# Editing a nanobody against the head-to-tail stopper

Target, the head-to-tail stopper: MSMIDRFFVWPIIVERHLGGNARGKSFAVPDTSLKAKVTIGRELITDADGREVVTTARISLPVGTPRIPAESLVTLPDRFGGSKVRVVAEAVRDSGRPALPKFYRLDLS

Starting nanobody, numbered sequentially along its chain: QLQLVESGGGLVQAGGSMRLSCAASRNIADDLVGWHRQAPGKQRELVAKILGKSPDYADSVKGRFTISRDNTKNTVYLQMNSLKVEDTAVYYCAAYDFDEDKEYWGQGTQVTVSS

Predicted structure:
Amino acid sequence: MSMIDRFFVWPIIVERHLGGNARGKSFAVPDTSLKAKVTIGRELITDADGREVVTTARISLPVGTPRIPAESLVTLPDRFGGSKVRVVAEAVRDSGRPALPKFYRLDLS
Amino acid sequence: QLQLVESGGGLVQAGGSMRLSCAASRNIADDLVGWHRQAPGKQRELVAKILGKSPDYADSVKGRFTISRDNTKNTVYLQMNSLKVEDTAVYYCAAYDFDEDKEYWGQGTQVTVSS
Repeated sequence: MSMIDRFFVWPIIVERHLGGNARGKSFAVPDTSLKAKVTIGRELITDADGREVVTTARISLPVGTPRIPAESLVTLPDRFGGSKVRVVAEAVRDSGRPALPKFYRLDLS
Repeated sequence: QLQLVESGGGLVQAGGSMRLSCAASRNIADDLVGWHRQAPGKQRELVAKILGKSPDYADSVKGRFTISRDNTKNTVYLQMNSLKVEDTAVYYCAAYDFDEDKEYWGQGTQVTVSS
């Protein structure tokens, strides 16, 4: 158990992106088993396609969390607005240094 | 931005005690804060870290050093008891900002333990 696991307390609903076409996108059944750290705030980032996107939130999850690729949907708790937001970017943060934590980060729009 | 300023270092005799302070320029209650040290000719090593109320220590200092925090003063402390000559080093405060994914360092304070 990592020291930062104490911050993964907010239940979220995740619909993992499976693919898309001109008629729309398909998603896996909702995963309601996850808890995350939620940070609200605007940030300008570059997404995986090289486009600039203004994010509205970030979430952090344990490293072992099954992948949540870009275009997946995340429903945040009502206290954060309750909105369904889109995953813009995903990354595992691991410096390799024992003094620092490692975690799975999603940037949301 | 986060600025960290260490204080409290100096000269102390073996067996003595000393308290280091790390004052932060903002609230650090949600940051992972640690004390590191670097003795001459050695690599910098983690001494103690704290997140929330949960401290963790290097084996070489367990039972002798205590890390603590006062969130009303944005300050983290390192209480060092039963000091040994091998504790002589420059001590650095570091804070990891989880939201920014960024680490900040102070300039260090010298601790010298004489026999």

Every structure and effect on binding described here comes from computation rather than experiment.

## Design 1: L32I

Problem: Binder Leu32, in CDR1, rests against target Met3 and Pro101. True or false: relative to the starting baseline, L32I is predicted to favor binding.

Solution: True, and it becomes the baseline. Ile32 keeps Pro101 but leaves Met3, while binder Tyr96 and Glu103 lose target Phe103 and Leu100, respectively. These losses do not explain the gain.

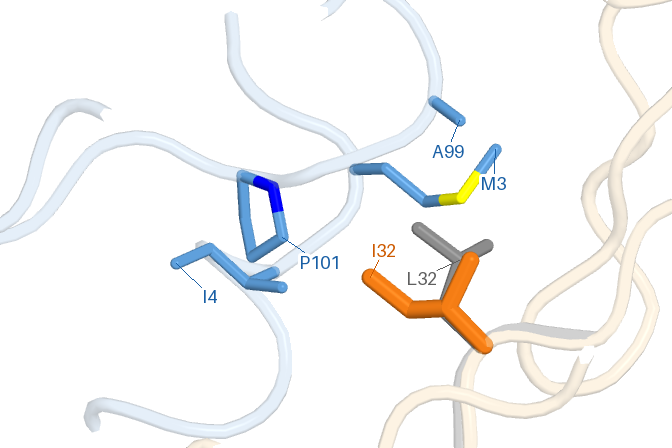
L32I, with the old side chain gray, the new one orange, and target Met3, Ile4, Ala99 and Pro101 blue. Throughout, dashed lines are the polar contacts of just the one model drawn; only those that persist from model to model count as bonds in the text.

## Design 2: Y96L

Problem: Binder Tyr96, in CDR3, lies against target loop residues Leu100 and Pro101. How does Y96L stack up against the baseline on predicted binding?

Solution: Far behind it, with no reliable bound arrangement. Leucine is hydrophobic, but probably cannot cover this loop as a broad aromatic ring does.

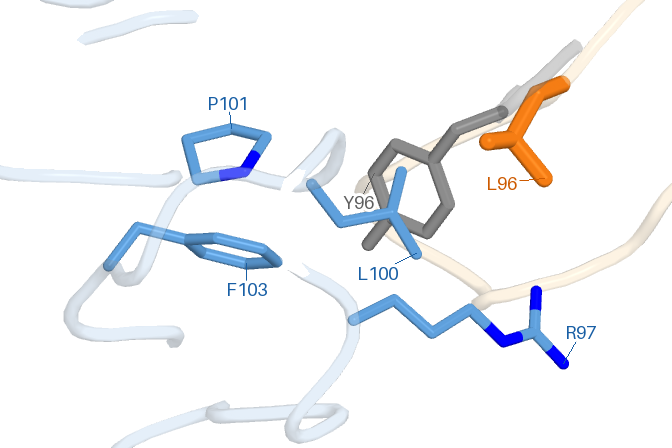
Y96L beside target Arg97, Leu100, Pro101 and Phe103.

## Design 3: I32M+Y96M

Problem: Binder Ile32 and Tyr96 both touch target Pro101, and Tyr96 also meets target Leu100. Is I32M+Y96M expected to outperform the baseline at binding?

Solution: No, it underperforms badly, and its placement is uncertain. Flexible methionines may fit this loop poorly, though neither edit can be blamed alone.

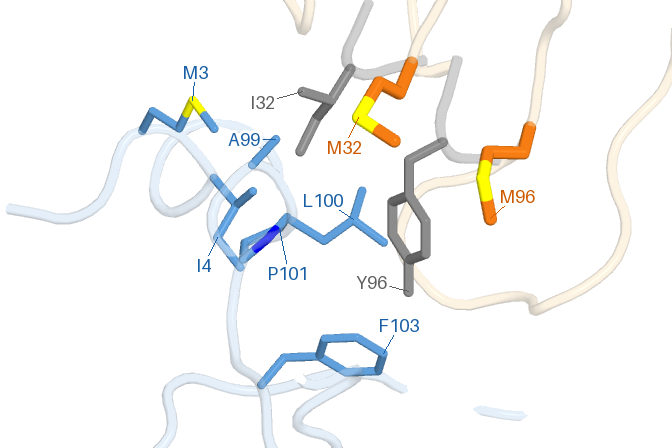
I32M+Y96M near target Met3, Leu100, Pro101 and Phe103.

## Design 4: G52Q

Problem: Binder Gly52, in CDR2, only grazes Arg6 on a target helix. What happens to predicted binding with G52Q?

Solution: It likely stays put, so the baseline keeps glycine. Gln52 leans on Arg6 and binder Asp101 gains target Phe103, yet the added contact brings no evident benefit.

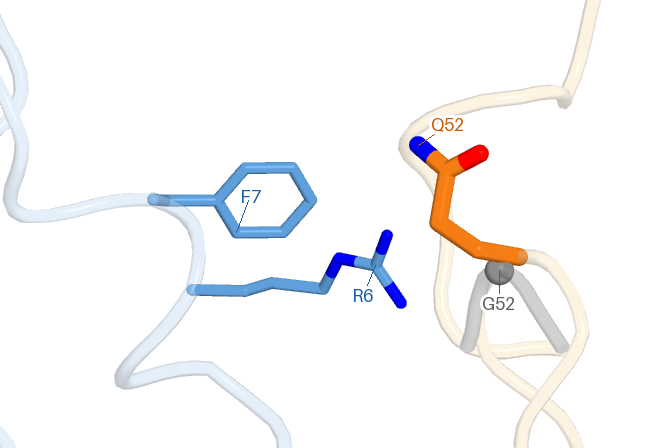
G52Q beside target Arg6 and Phe7.

## Design 5: D99K

Problem: Binder Asp99, in CDR3, forms a salt bridge with target Lys37, a hydrogen bond to target Thr39, and backbone hydrogen bonds with target Arg58 and Arg105. Does D99K represent an improvement in predicted binding?

Solution: No, a large regression, without a dependable pose. Lysine reverses the charge and is probably repelled by these basic target strands.

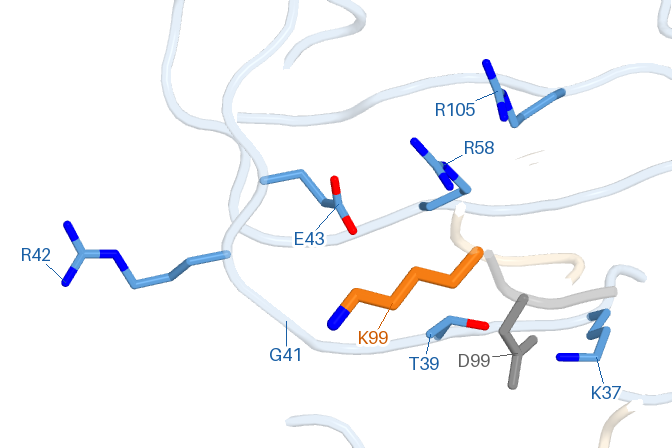
D99K among target Lys37, Thr39, Arg58 and Arg105.

## Design 6: I50F

Problem: Binder Ile50, in CDR2, makes only glancing contact with target Met3. True or false: relative to the baseline, I50F is expected to favor binding.

Solution: False; it is predicted to disfavor binding strongly, and no convincing complex emerges. So slight a contact explains little, but the bulkier ring might distort CDR2.

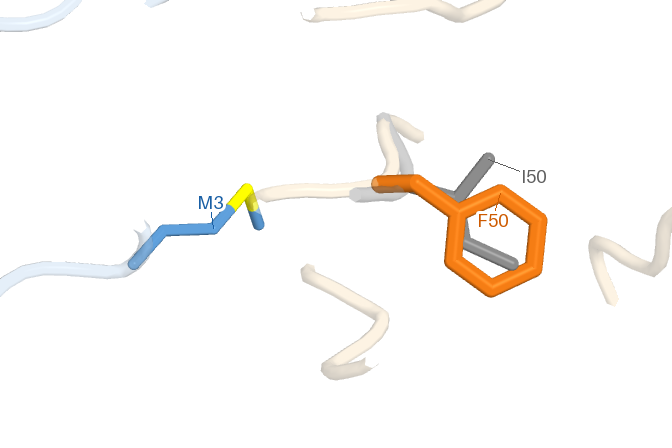
I50F, overlaid on the baseline's pose, near target Met3.

## Design 7: D101V

Problem: Binder Asp101, in CDR3, makes a salt bridge to Arg93 on a target strand. How does D101V compare with the baseline on computed binding?

Solution: Far behind it, with no settled position on the target. Valine cannot pair with arginine's charge, which plausibly accounts for the loss.

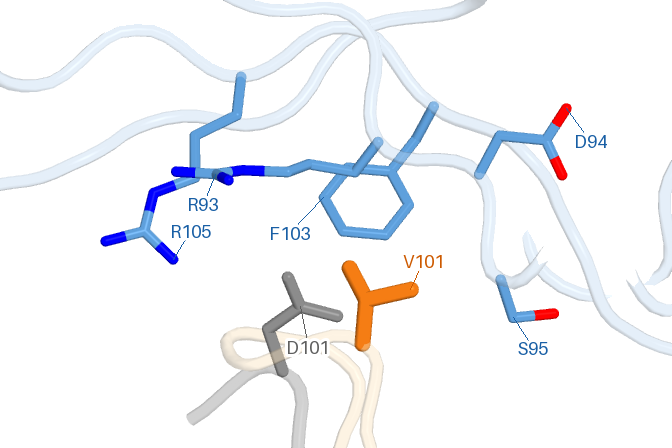
D101V near target Arg93, Phe103 and Arg105.

## Design 8: E103N

Problem: Binder Glu103, in CDR3, forms a salt bridge with target loop residue Arg97. Does E103N outperform the baseline at modelled binding?

Solution: No, it underperforms by a wide margin, and its contacts cannot be trusted. Asparagine is polar but shorter and neutral, suggesting that charge, reach or both matter here.

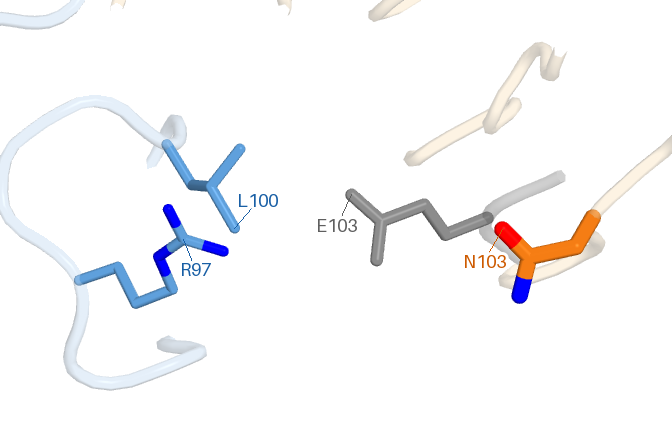
E103N beside target Arg97 and Leu100.

## Design 9: D101E

Problem: In the baseline, binder Asp101 still pairs with target Arg93. What happens to predicted binding with D101E?

Solution: It likely goes up, and the edit joins L32I in the baseline. Glu101 keeps the Arg93 bridge, adds one to target Arg105, and nestles against target Phe103 and Arg105. Unlike valine, glutamate preserves the charge, and its extra methylene probably lets it reach further into the arginine cluster.

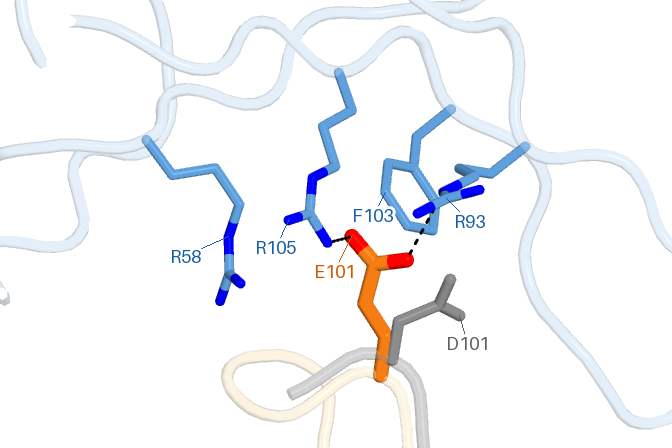
D101E among target Arg58, Arg93, Phe103 and Arg105.

## Design 10: D30Y

Problem: Binder Asp30, in CDR1, meets a target helix, forming a salt bridge with its Arg6 and touching its Phe7. Is D30Y an improvement in expected binding?

Solution: No, a steep regression that leaves the binding geometry unresolved. Whatever a ring might offer Phe7 apparently cannot replace the charge pairing.

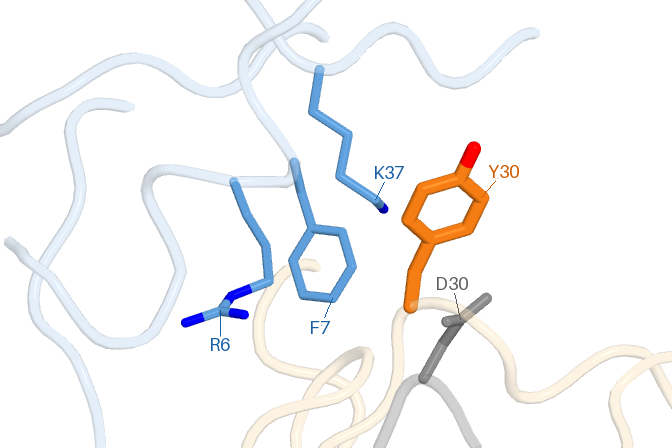
D30Y near target Arg6, Phe7 and Lys37.

## Design 11: F98S

Problem: Binder Phe98, in CDR3, sits against target Ile4, Phe7, Lys37 and Phe103. True or false: relative to the baseline, F98S is predicted to favor binding.

Solution: False; predicted binding falls sharply, and the nanobody cannot be placed reliably. Small, polar serine probably leaves this largely hydrophobic patch uncovered.

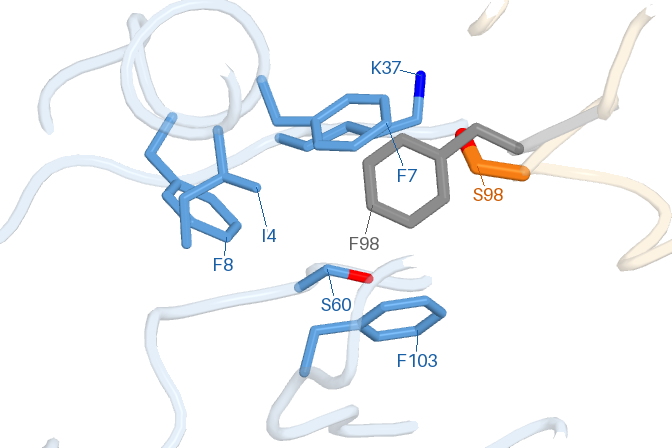
F98S among target Ile4, Phe7, Phe8, Lys37 and Phe103.

## Design 12: K49M

Problem: Binder Lys49, in CDR2, touches target Met3 and Ala99 and hydrogen-bonds to the backbone of target Pro98. How does K49M stack up against the baseline on modelled binding?

Solution: Far behind it, with no credible pose. Methionine offers a similar nonpolar stalk but lacks the amino group, so the hydrogen bond or the charge probably matters.

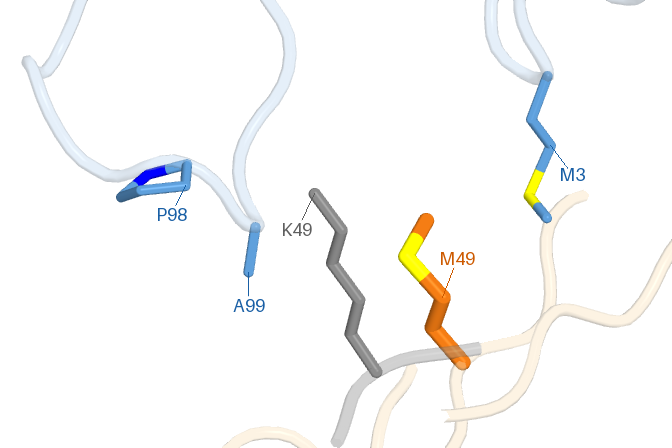
K49M beside target Met3, Pro98 and Ala99.

## Design 13: F98D

Problem: Binder Phe98 contacts target Lys37 as well as the target's nonpolar Ile4, Phe7 and Phe103. Is F98D predicted to outperform the baseline at binding?

Solution: No, it underperforms severely, with no well-defined complex. Aspartate could in principle pair with Lys37 but, like serine, it gives up the hydrophobic bulk this site seems to need.

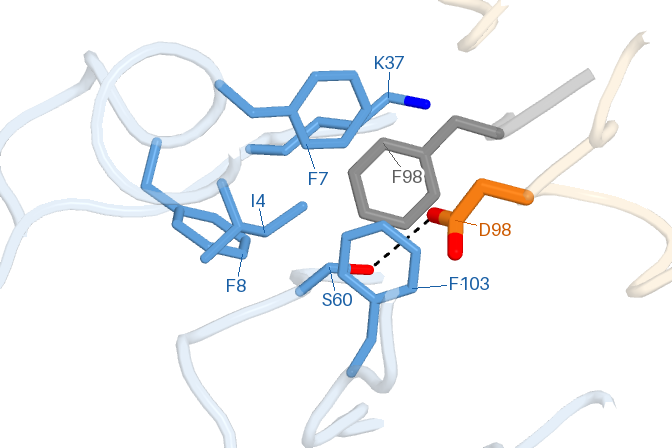
F98D among target Ile4, Phe7, Lys37, Ser60 and Phe103.

## Design 14: Y96F

Problem: Binder Tyr96 still rests on target Leu100 and Pro101. What happens to computed binding with Y96F?

Solution: It likely goes up, and the baseline adopts the edit. Phe96 touches the same residues, so contacts alone do not explain the gain. Alongside the leucine and methionine designs, this suggests that the ring matters, while the hydroxyl may be a burden beside nonpolar partners.

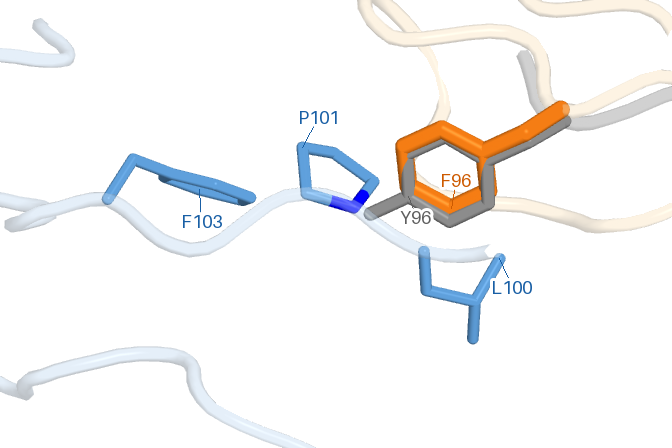
Y96F beside target Leu100, Pro101 and Phe103.

## Design 15: P55T+E100S

Problem: Binder Pro55, in CDR2, just brushes target Met3, and binder Glu100, in CDR3, has no lasting target contact. Does P55T+E100S represent an improvement in predicted binding?

Solution: Yes, an improvement, and both edits enter the baseline. Thr55 still only brushes Met3 and Ser100 finds no steady partner, but binder Ser54 now settles against Met3. Removing proline may let CDR2 adjust, though neither edit can be credited separately.

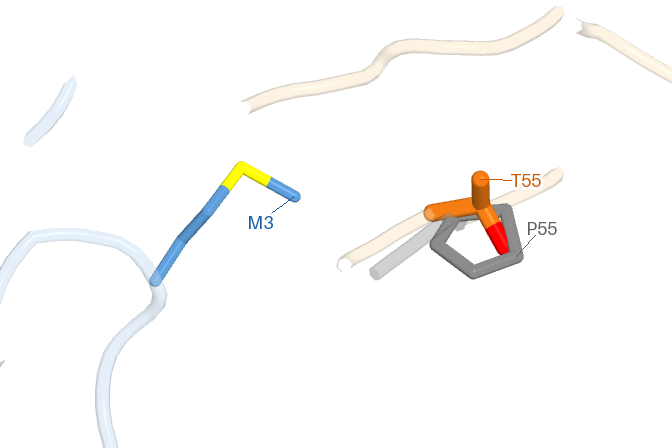
P55T near target Met3.

## Design 16: D99Y+E103W

Problem: Binder Asp99 has a salt bridge to target Lys37 and a backbone hydrogen bond to target Arg58, while binder Glu103 pairs with target Arg97. True or false: relative to the baseline, D99Y+E103W is expected to favor binding.

Solution: False; it is predicted to disfavor binding heavily, and no trustworthy pose results. Trading both acids for bulky neutral rings presumably forfeits their salt bridges, though each edit's share is unknown.

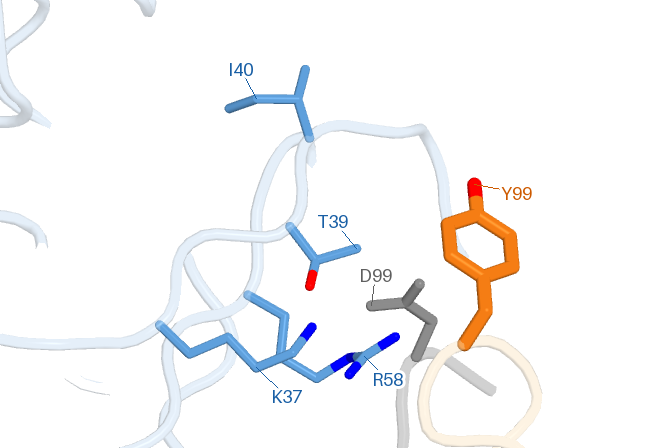
D99Y, overlaid on the baseline's pose, near target Lys37, Thr39, Ile40 and Arg58.

## What this target wants from a binder

The best design carries L32I+P55T+Y96F+E100S+D101E. Its interface is confidently modelled, and it is predicted to bind far better than the starting nanobody.

Its sequence: QLQLVESGGGLVQAGGSMRLSCAASRNIADDIVGWHRQAPGKQRELVAKILGKSTDYADSVKGRFTISRDNTKNTVYLQMNSLKVEDTAVYYCAAFDFDSEKEYWGQGTQVTVSS

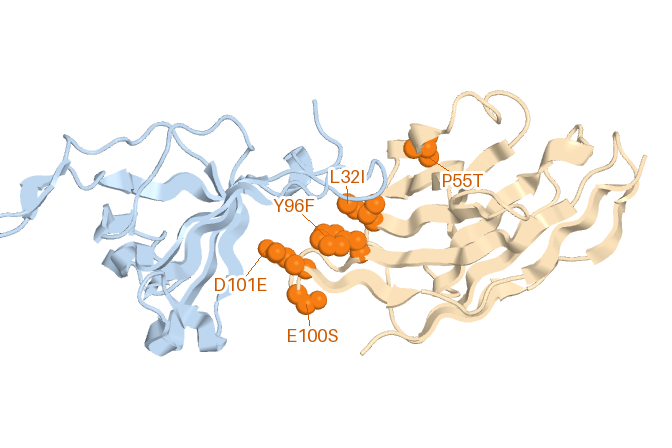
The final complex, with the target pale blue, the binder pale orange, and side chains that differ from the start as orange spheres.

The predictions favor acidic binder residues facing the target's positive charges: Asp30 with target Arg6, Asp99 with target Lys37, and Glu103 with target Arg97. At binder position 101 they prefer the longer glutamate, which in the final complex bridges target Arg58, Arg93 and Arg105.

They also favor aromatic rings on the nonpolar surfaces. Binder Phe98 covers target Ile4, Phe7, Phe8 and Phe103, while binder Phe96 lies on target Leu100 and Pro101, with binder Ile32 sharing that proline. Binder Lys49 holds the same loop through a hydrogen bond to the target backbone. Binder Leu46 and Leu51 add hydrophobic contact but remain untested, and binder Thr55 and Ser100 are supported only as a pair.

The predictions argue against neutralizing or reversing the paired acids, replacing the rings at binder positions 96 and 98 with nonaromatic side chains, removing the amino group of Lys49, or enlarging binder Ile50 to phenylalanine. At established contacts, they reward small refinements that keep a side chain's chemical character.